The target is a putative auto-transporter adhesin head GIN domain-containing protein from Alistipes putredinis, possibly a single domain of it: MQNLVKASFIISGGSHAKISATCDTASIECSGGSELTLTGASANANIICSGGSRCYAYDFATETATVDISGGSDLEITVTGSLTGDNSGGSHIRYKGTPSYMNINNTGGSTTAAAE

The starting design is a 66-residue minibinder: MREYTEEEMLAKIQEMIDAYGKDHEVTVKMEPVVLDGKTYIRASVTARSLKTGKVKVFDPMYLKLN

The predicted pose of the binder on its target:
């Protein structure tokens, strides 16, 4: 195995982090007004943003992303295959790449849009 | 050189984020390196004070890959 199997991090309480990793699976939780910049790549990404948090991952390329974005949070992401999940509470998802499958449930005035 | 399991390395990084992240920008770079013919993941961590700009540099951590 030539990569990390799973890179798992929790960014909370207004914390600021920059993480660079190449892994099989990235599991990220951001909350409480925290900011994360994520660079690198993965085959799978599981990203949870809540409480007004911001995850800037345009420079992180993932094949399959599952996201749960809520509470006025912002996600920027690059996805090459599949982007699925939930987006609620006035939150915003902006994505790069041309995913072949996309299914985001936008509720509560939330938006999902291509960054182009 | 201090060798870690994947779980130990990630837990240590999480401790640094928790300890510094509110007052610093914590930067984590995990990259493959080859040392003495063996492949490792090296984790490099710094914390830059948001108030002063002063940078704390932590000792790198290594995870052996096979």
């Amino acid at each position: 195995m030539q990569n990390l199997v799973k890179a798992s991090f929790i960014i909370s309480g207004g914390s600021h982090a920059k993480i660079s990793a190449t892994c099989d699976t990235a599991s990220i939780e951001c909350s409480g007004g925290s900011e994360l910049t994520l660079t690198g790549a993965s085959a799978n990404a599981n990203i949870i943003c809540s409480g007004g948090s911001r995850c800037y991952a345009y420079d992180f390329a993932t094949e399959t992303a599952t996201v749960d974005i809520s509470g006025g949070s912002d996600l920027e992401i690059t996805v090459t295959g599949s982007l699925t999940g939930d987006n609620s509470g006035g939150s915003h998802i902006r994505y790069k790449g041309t995913p072949s499958y996309m299914n985001i449930n936008n509720t509560g005035g939330s938006t999902t849009a291509a960054a182009e | 050189m201090r060798e870690y399991t994947e779980e130990e390395m990630l837990a240590k990084i999480q401790e640094m984020i928790d300890a510094y992240g509110k007052d610093h920008e914590v930067t984590v770079k995990m990259e493959p390196v080859v040392l003495d013919g063996k492949t490792y993941i090296r984790a490099s961590v710094t914390a830059r004070s948001l108030k002063t700009g002063k940078v704390k540099v932590f000792d790198p951590m290594y995870l052996k890959l096979n």

The site spans the target's strand residues K6 to I11 and H16 to A21, along with loop residues near the N-terminus and around G13. The binder's second strand pairs with target H16, K18 and S20 through backbone hydrogen bonds, while its first helix lies across target L4 to I11. All structures and outcomes here reflect a computer model's picture of the interface, and none is a laboratory measurement. Each step mutates the parent sequence, meaning the best design so far.

We begin with L65D, in a binder loop where leucine rests against target Q2. The mutation is predicted to destabilize the complex. Aspartate hardly reaches Q2, and binder I41 shifts its contact from target L4 to Q2. A short, charged side chain probably cannot replace the leucine's nonpolar surface.

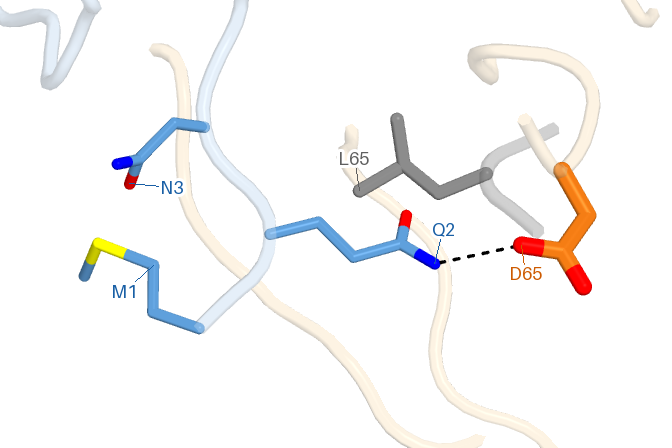
L65D near target M1, Q2 and N3, with the old side chain gray, the new one orange and target residues blue. Here and below, any dashes link polar atoms that lie close in one sampled model; only those that persist from model to model count as bonds in the text.

K29I alters a lysine on the binder's pairing strand that only grazes target S20. This variant scores above the parent sequence and takes its place. Isoleucine now packs against S20, and as a β-branched residue it may also help hold the strand in shape for pairing.

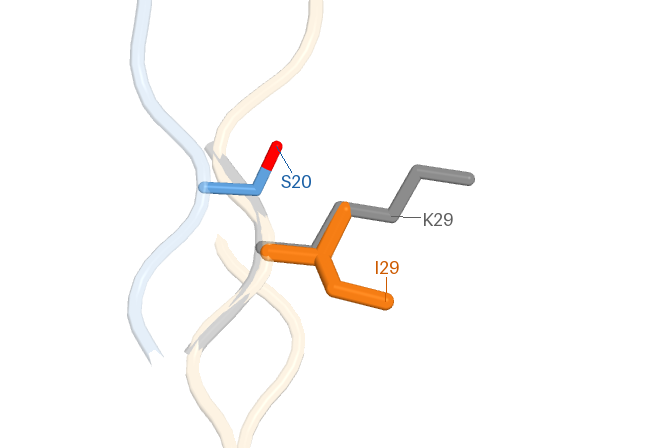
K29I beside target S20.

L65D is next applied on top of K29I, again removing the leucine that touches target Q2. The calculation strongly disfavors it. No reliable binding arrangement emerges, so there are no contacts to interpret, though the direction agrees with the earlier aspartate result.

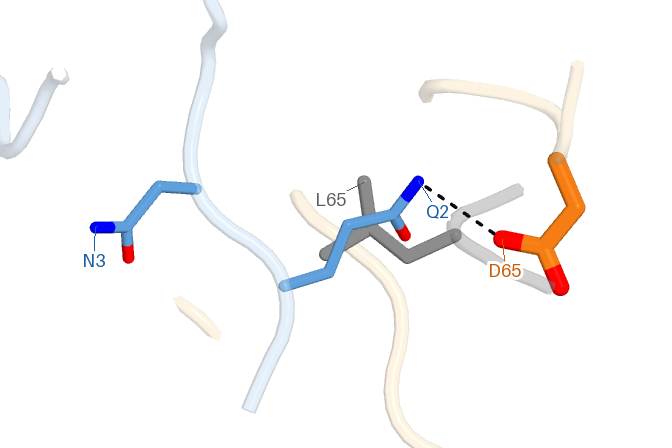
L65D with target Q2 and N3.

In the binder's helix, I17H replaces an isoleucine lying against target I11. The result is a poorer predicted binder. Histidine touches target I11, A17 and I19, but binder V28 loses its contact with I19. A polar ring likely suits this hydrophobic patch less well, even though it reaches more neighbors.

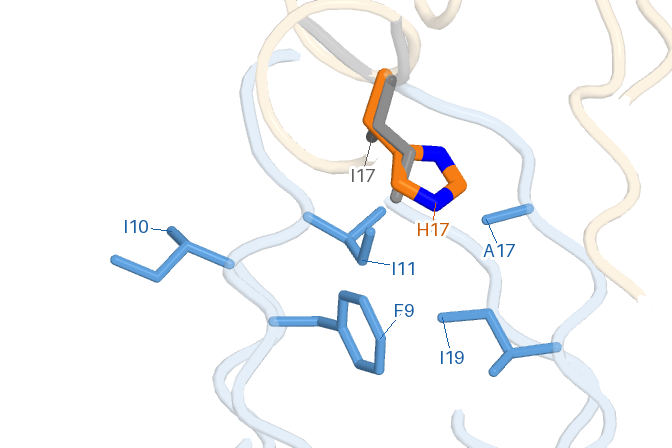
I17H among target F9, I10, I11, A17 and I19.

V26M changes a binder strand residue whose backbone hydrogen-bonds to target H16 and K18. It scores far below the parent sequence, and the model cannot place the binder with confidence. Methionine has the same backbone groups, so valine's compact, branched shape may be what keeps them in position.

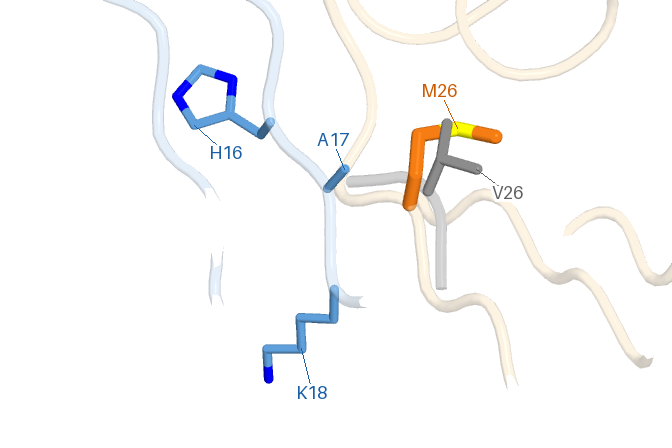
V26M laid onto the earlier design's pose, by target H16, A17 and K18.

The binder's loop residue L50 leans on target H16, and the next mutation is L50M. It is predicted to destabilize the complex greatly. With no dependable model of the complex, the cause remains unclear, but an exchange that looks conservative can evidently carry a large predicted cost.

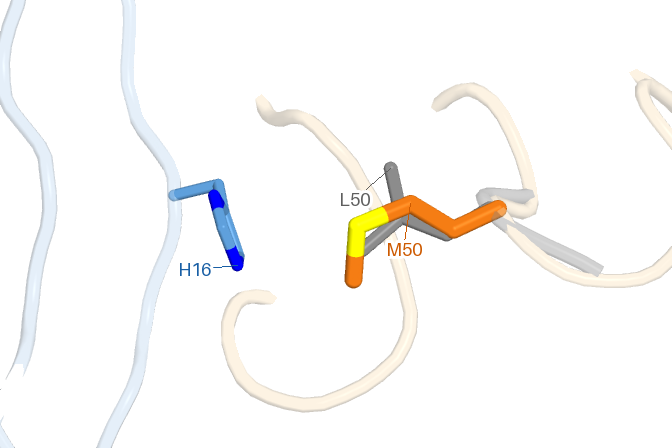
L50M next to target H16.

M30F concerns a binder methionine that packs against target L4 and F9 and makes a backbone hydrogen bond to target S20. The calculation strongly favors it, and it joins K29I in the parent sequence. Phenylalanine keeps those interactions and also reaches target A21. Elsewhere, binder G21 gains hydrogen bonding to target H16, while binder L10 loses touch with target A7. The broad, rigid ring probably fills this hydrophobic space more completely than a flexible methionine.

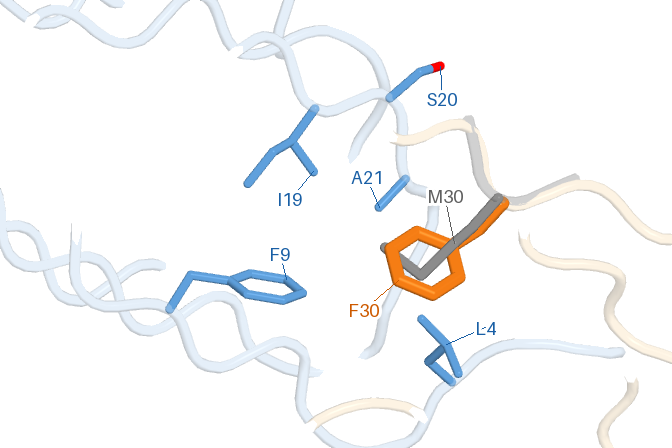
M30F amid target L4, F9, I19, S20 and A21.

G21Y adds a side chain near the end of the binder's helix, where the glycine backbone hydrogen-bonds to target H16. This version scores below the parent sequence. Tyrosine only brushes target S12 to S15, the bonds to H16 vanish, and binder K22 leaves target G13. Glycine may allow a close approach, or a backbone conformation, that a side chain obstructs.

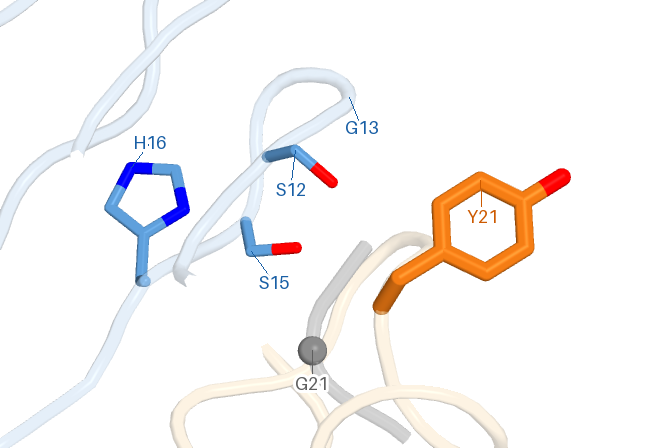
G21Y near target S12, G13, S15 and H16.

With V26Q we return to the binder valine paired with target H16 and K18. The variant is a much poorer predicted binder. Glutamine preserves the pairing and touches target A17, but binder G21 loses some hydrogen bonding to H16, and binder K22 loses its contact with target G13. As with methionine, a longer, unbranched side chain seems to unsettle this region.

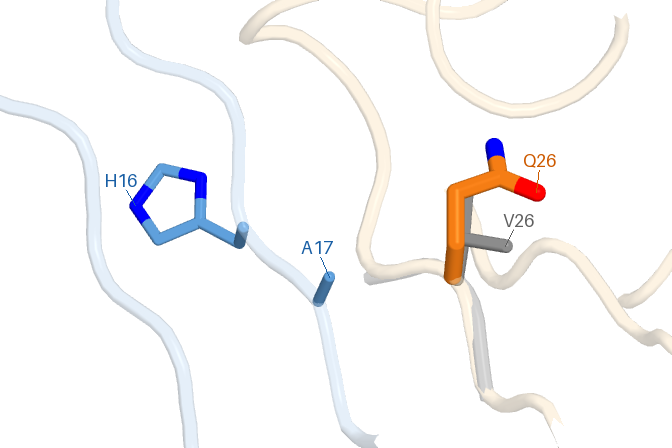
V26Q alongside target H16 and A17.

G21L puts leucine in place of the binder glycine bonded to target H16. It is disfavored by the calculation. The binder adopts a different pose, with the leucine against target V5, A7 and A21. These contacts belong to another arrangement, which suggests that the original one has trouble accommodating the side chain.

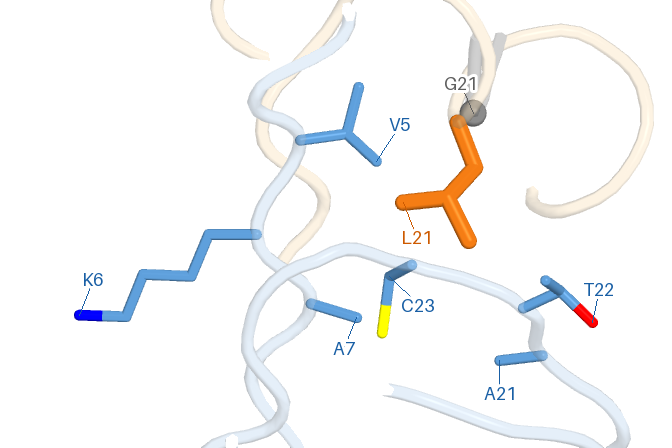
G21L with the old binder laid onto the new pose, near target V5, K6, A7, A21, T22 and C23.

Binder Q14 packs against target I10 and hydrogen-bonds to its backbone. Changing it by Q14K is predicted to destabilize the complex. Lysine keeps the packing but not the bond. Binder F30 gains a contact with target I19, yet along the helix, E6 loses its packing on target V5 and its bond to target K6, and I13 leaves target F9. The glutamine amide may be anchoring the helix.

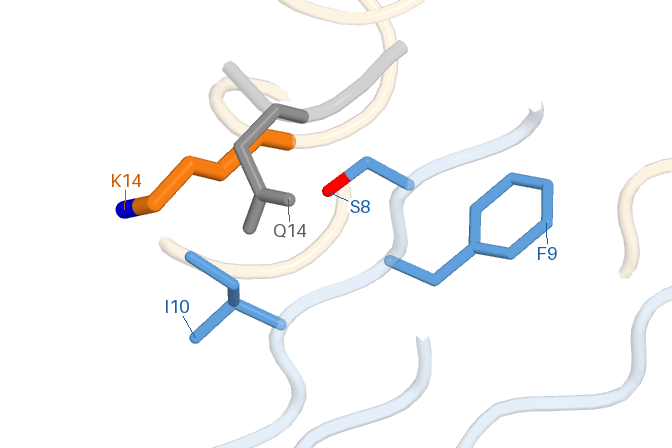
Q14K against target S8, F9 and I10.

T27E swaps out a threonine on the binder's strand that touches target K18. The variant is a better predicted binder, so the mutation is carried forward with K29I and M30F. Glutamate also packs against K18, and the contacts alone do not explain the gain. A negative charge near the lysine is a plausible reason, although the model shows no salt bridge between the two.

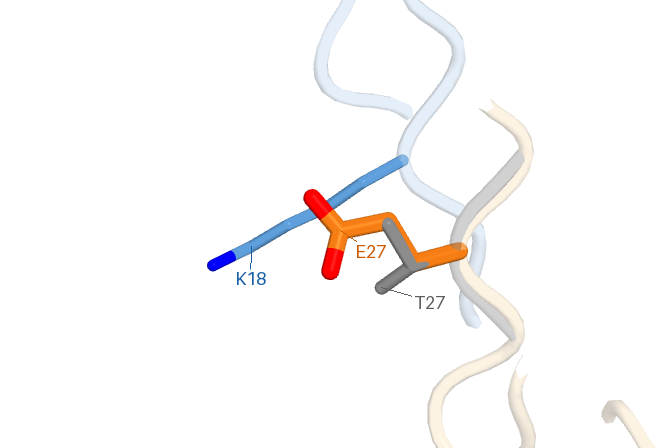
T27E beside target K18.

E27I then replaces that glutamate, still lying against target K18, with isoleucine. It scores far below the parent sequence. The K18 contact survives, but binder E25, I41 and N66 lose their contacts with target H16, L4 and Q2, respectively. Charge complementarity would fit the results for threonine, glutamate and isoleucine alike. Note that the residue favored at binder position 29 is disfavored two places away on the same strand.

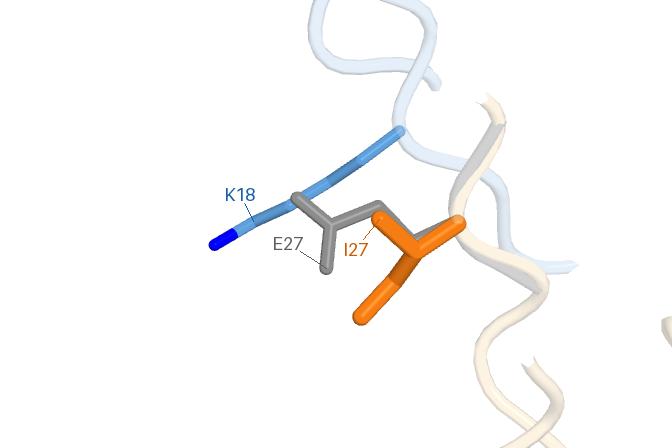
E27I facing target K18.

At the binder's C-terminus, N66Q lengthens a residue that shares a backbone hydrogen bond with target Q2. The prediction is essentially unchanged, and the parent sequence keeps N66. Glutamine makes no lasting contact with the target, so that terminal bond probably contributes little.

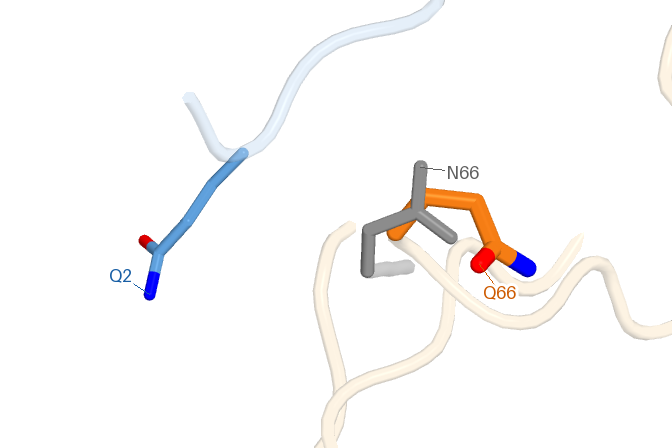
N66Q near target Q2.

Q14F places an aromatic ring where binder glutamine packs on target I10 and bonds to its backbone. The calculation disfavors the change. Phenylalanine still touches I10 but cannot make the hydrogen bond, and binder E6 loses its packing on target V5. Hydrophobic bulk apparently does not compensate for the missing amide.

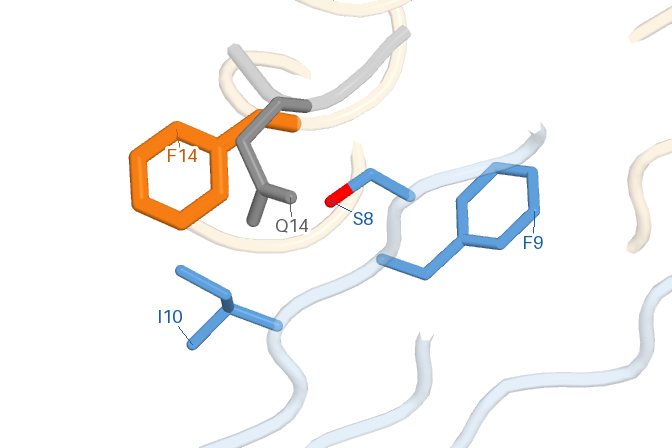
Q14F by target S8, F9 and I10.

G21T gives a small polar side chain to the binder position whose backbone meets target H16. This yields a poorer predicted binder. Threonine packs against and hydrogen-bonds to target S15, but the H16 bonds are gone and binder V28 loses target I19. Aromatic, aliphatic and polar replacements all give up the H16 bonds, pointing to a need for glycine itself.

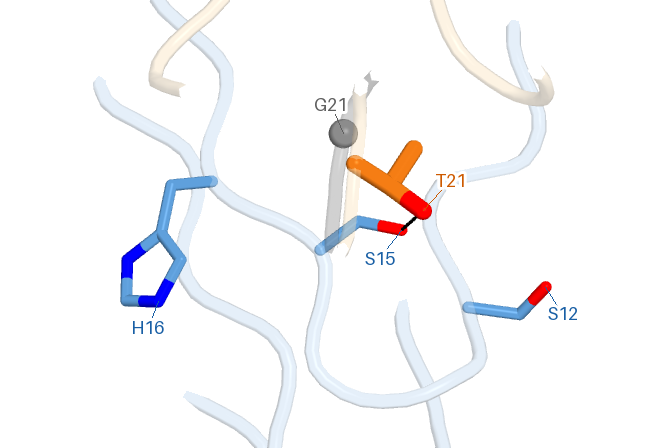
G21T close to target S12, S15 and H16.

Q14K is now made in the parent sequence that carries E27, where glutamine still touches and bonds to target I10. It scores below that parent. Lysine again packs without the hydrogen bond, and binder E6 and I13 lose the same contacts as before. The repeat supports the idea that this bond helps seat the helix.

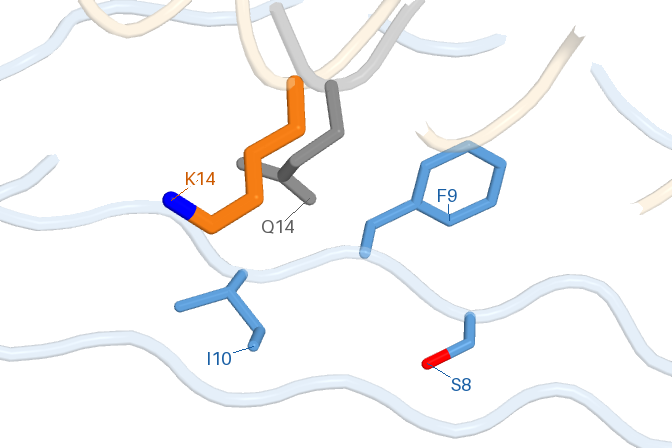
Q14K with target S8, F9 and I10.

K22R exchanges one basic residue for another where the binder's helix touches target G13. The two versions score about the same, and lysine stays. Arginine keeps the contact and adds a hydrogen bond to the G13 backbone. Such a bond, probably exposed to water, may offer little net gain.

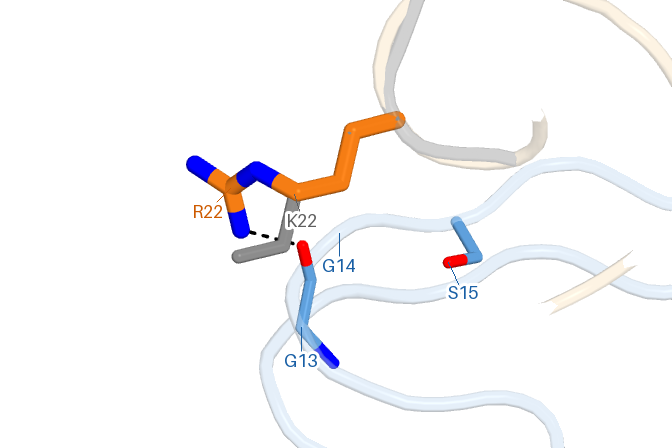
K22R near target G13, G14 and S15.

L65F enlarges the binder leucine resting on target Q2. The calculation has no clear preference, so leucine is retained. Phenylalanine packs against Q2 as well, while binder I41 loses target L4 and binder N66 loses its bond to Q2. Read alongside the aspartate results, this suggests that nonpolar character matters here more than exact shape.

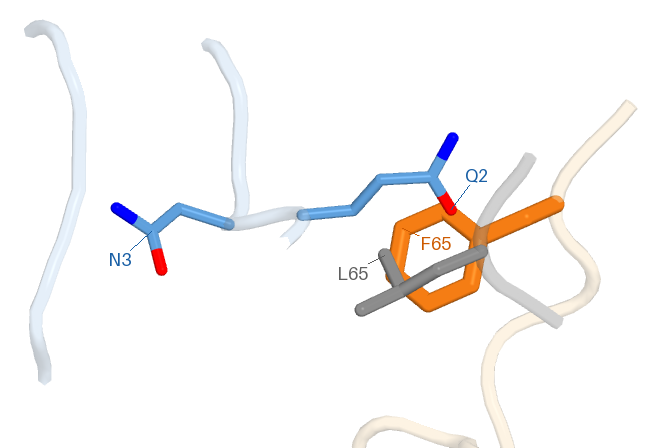
L65F beside target Q2 and N3.

The best design overall is K29I+M30F+T27E, which scores far above the starting design and has a confidently predicted interface. Its sequence is: MREYTEEEMLAKIQEMIDAYGKDHEVEVIFEPVVLDGKTYIRASVTARSLKTGKVKVFDPMYLKLN

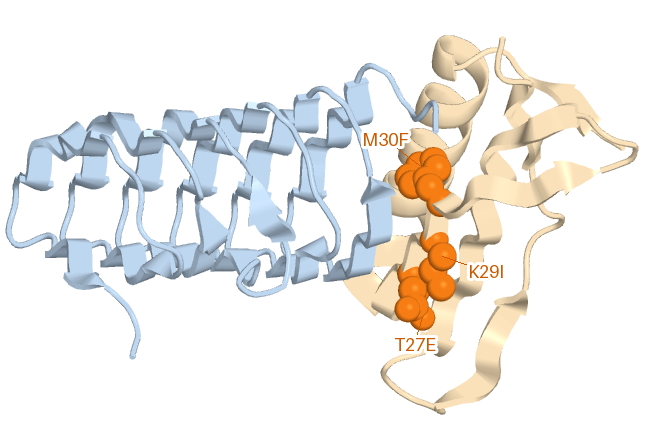
The final complex, with the target pale blue, the binder pale orange and side chains that differ from the start as orange spheres.

For this target, the predictions favor a binder strand that pairs through its backbone at positions 26, 28 and 30 with target H16, K18 and S20. Along that strand they prefer compact valine at 26, glutamate at 27 beside target K18, and isoleucine at 29 against target S20. The largest predicted gain comes from phenylalanine at 30, among target L4, F9 and A21.

On the binder's helix, they favor glutamine at 14 to bond with the target I10 backbone, isoleucine at 17 against target I11, and glycine at 21 beside target H16. In the binder's loops, they prefer leucine to methionine at 50 and accept leucine or phenylalanine at 65, while positions 22 and 66 tolerate the conservative swaps tried. The changes to avoid, by these calculations, are lysine or phenylalanine at 14, histidine at 17, a side chain at 21, long side chains at 26, isoleucine at 27 and aspartate at 65.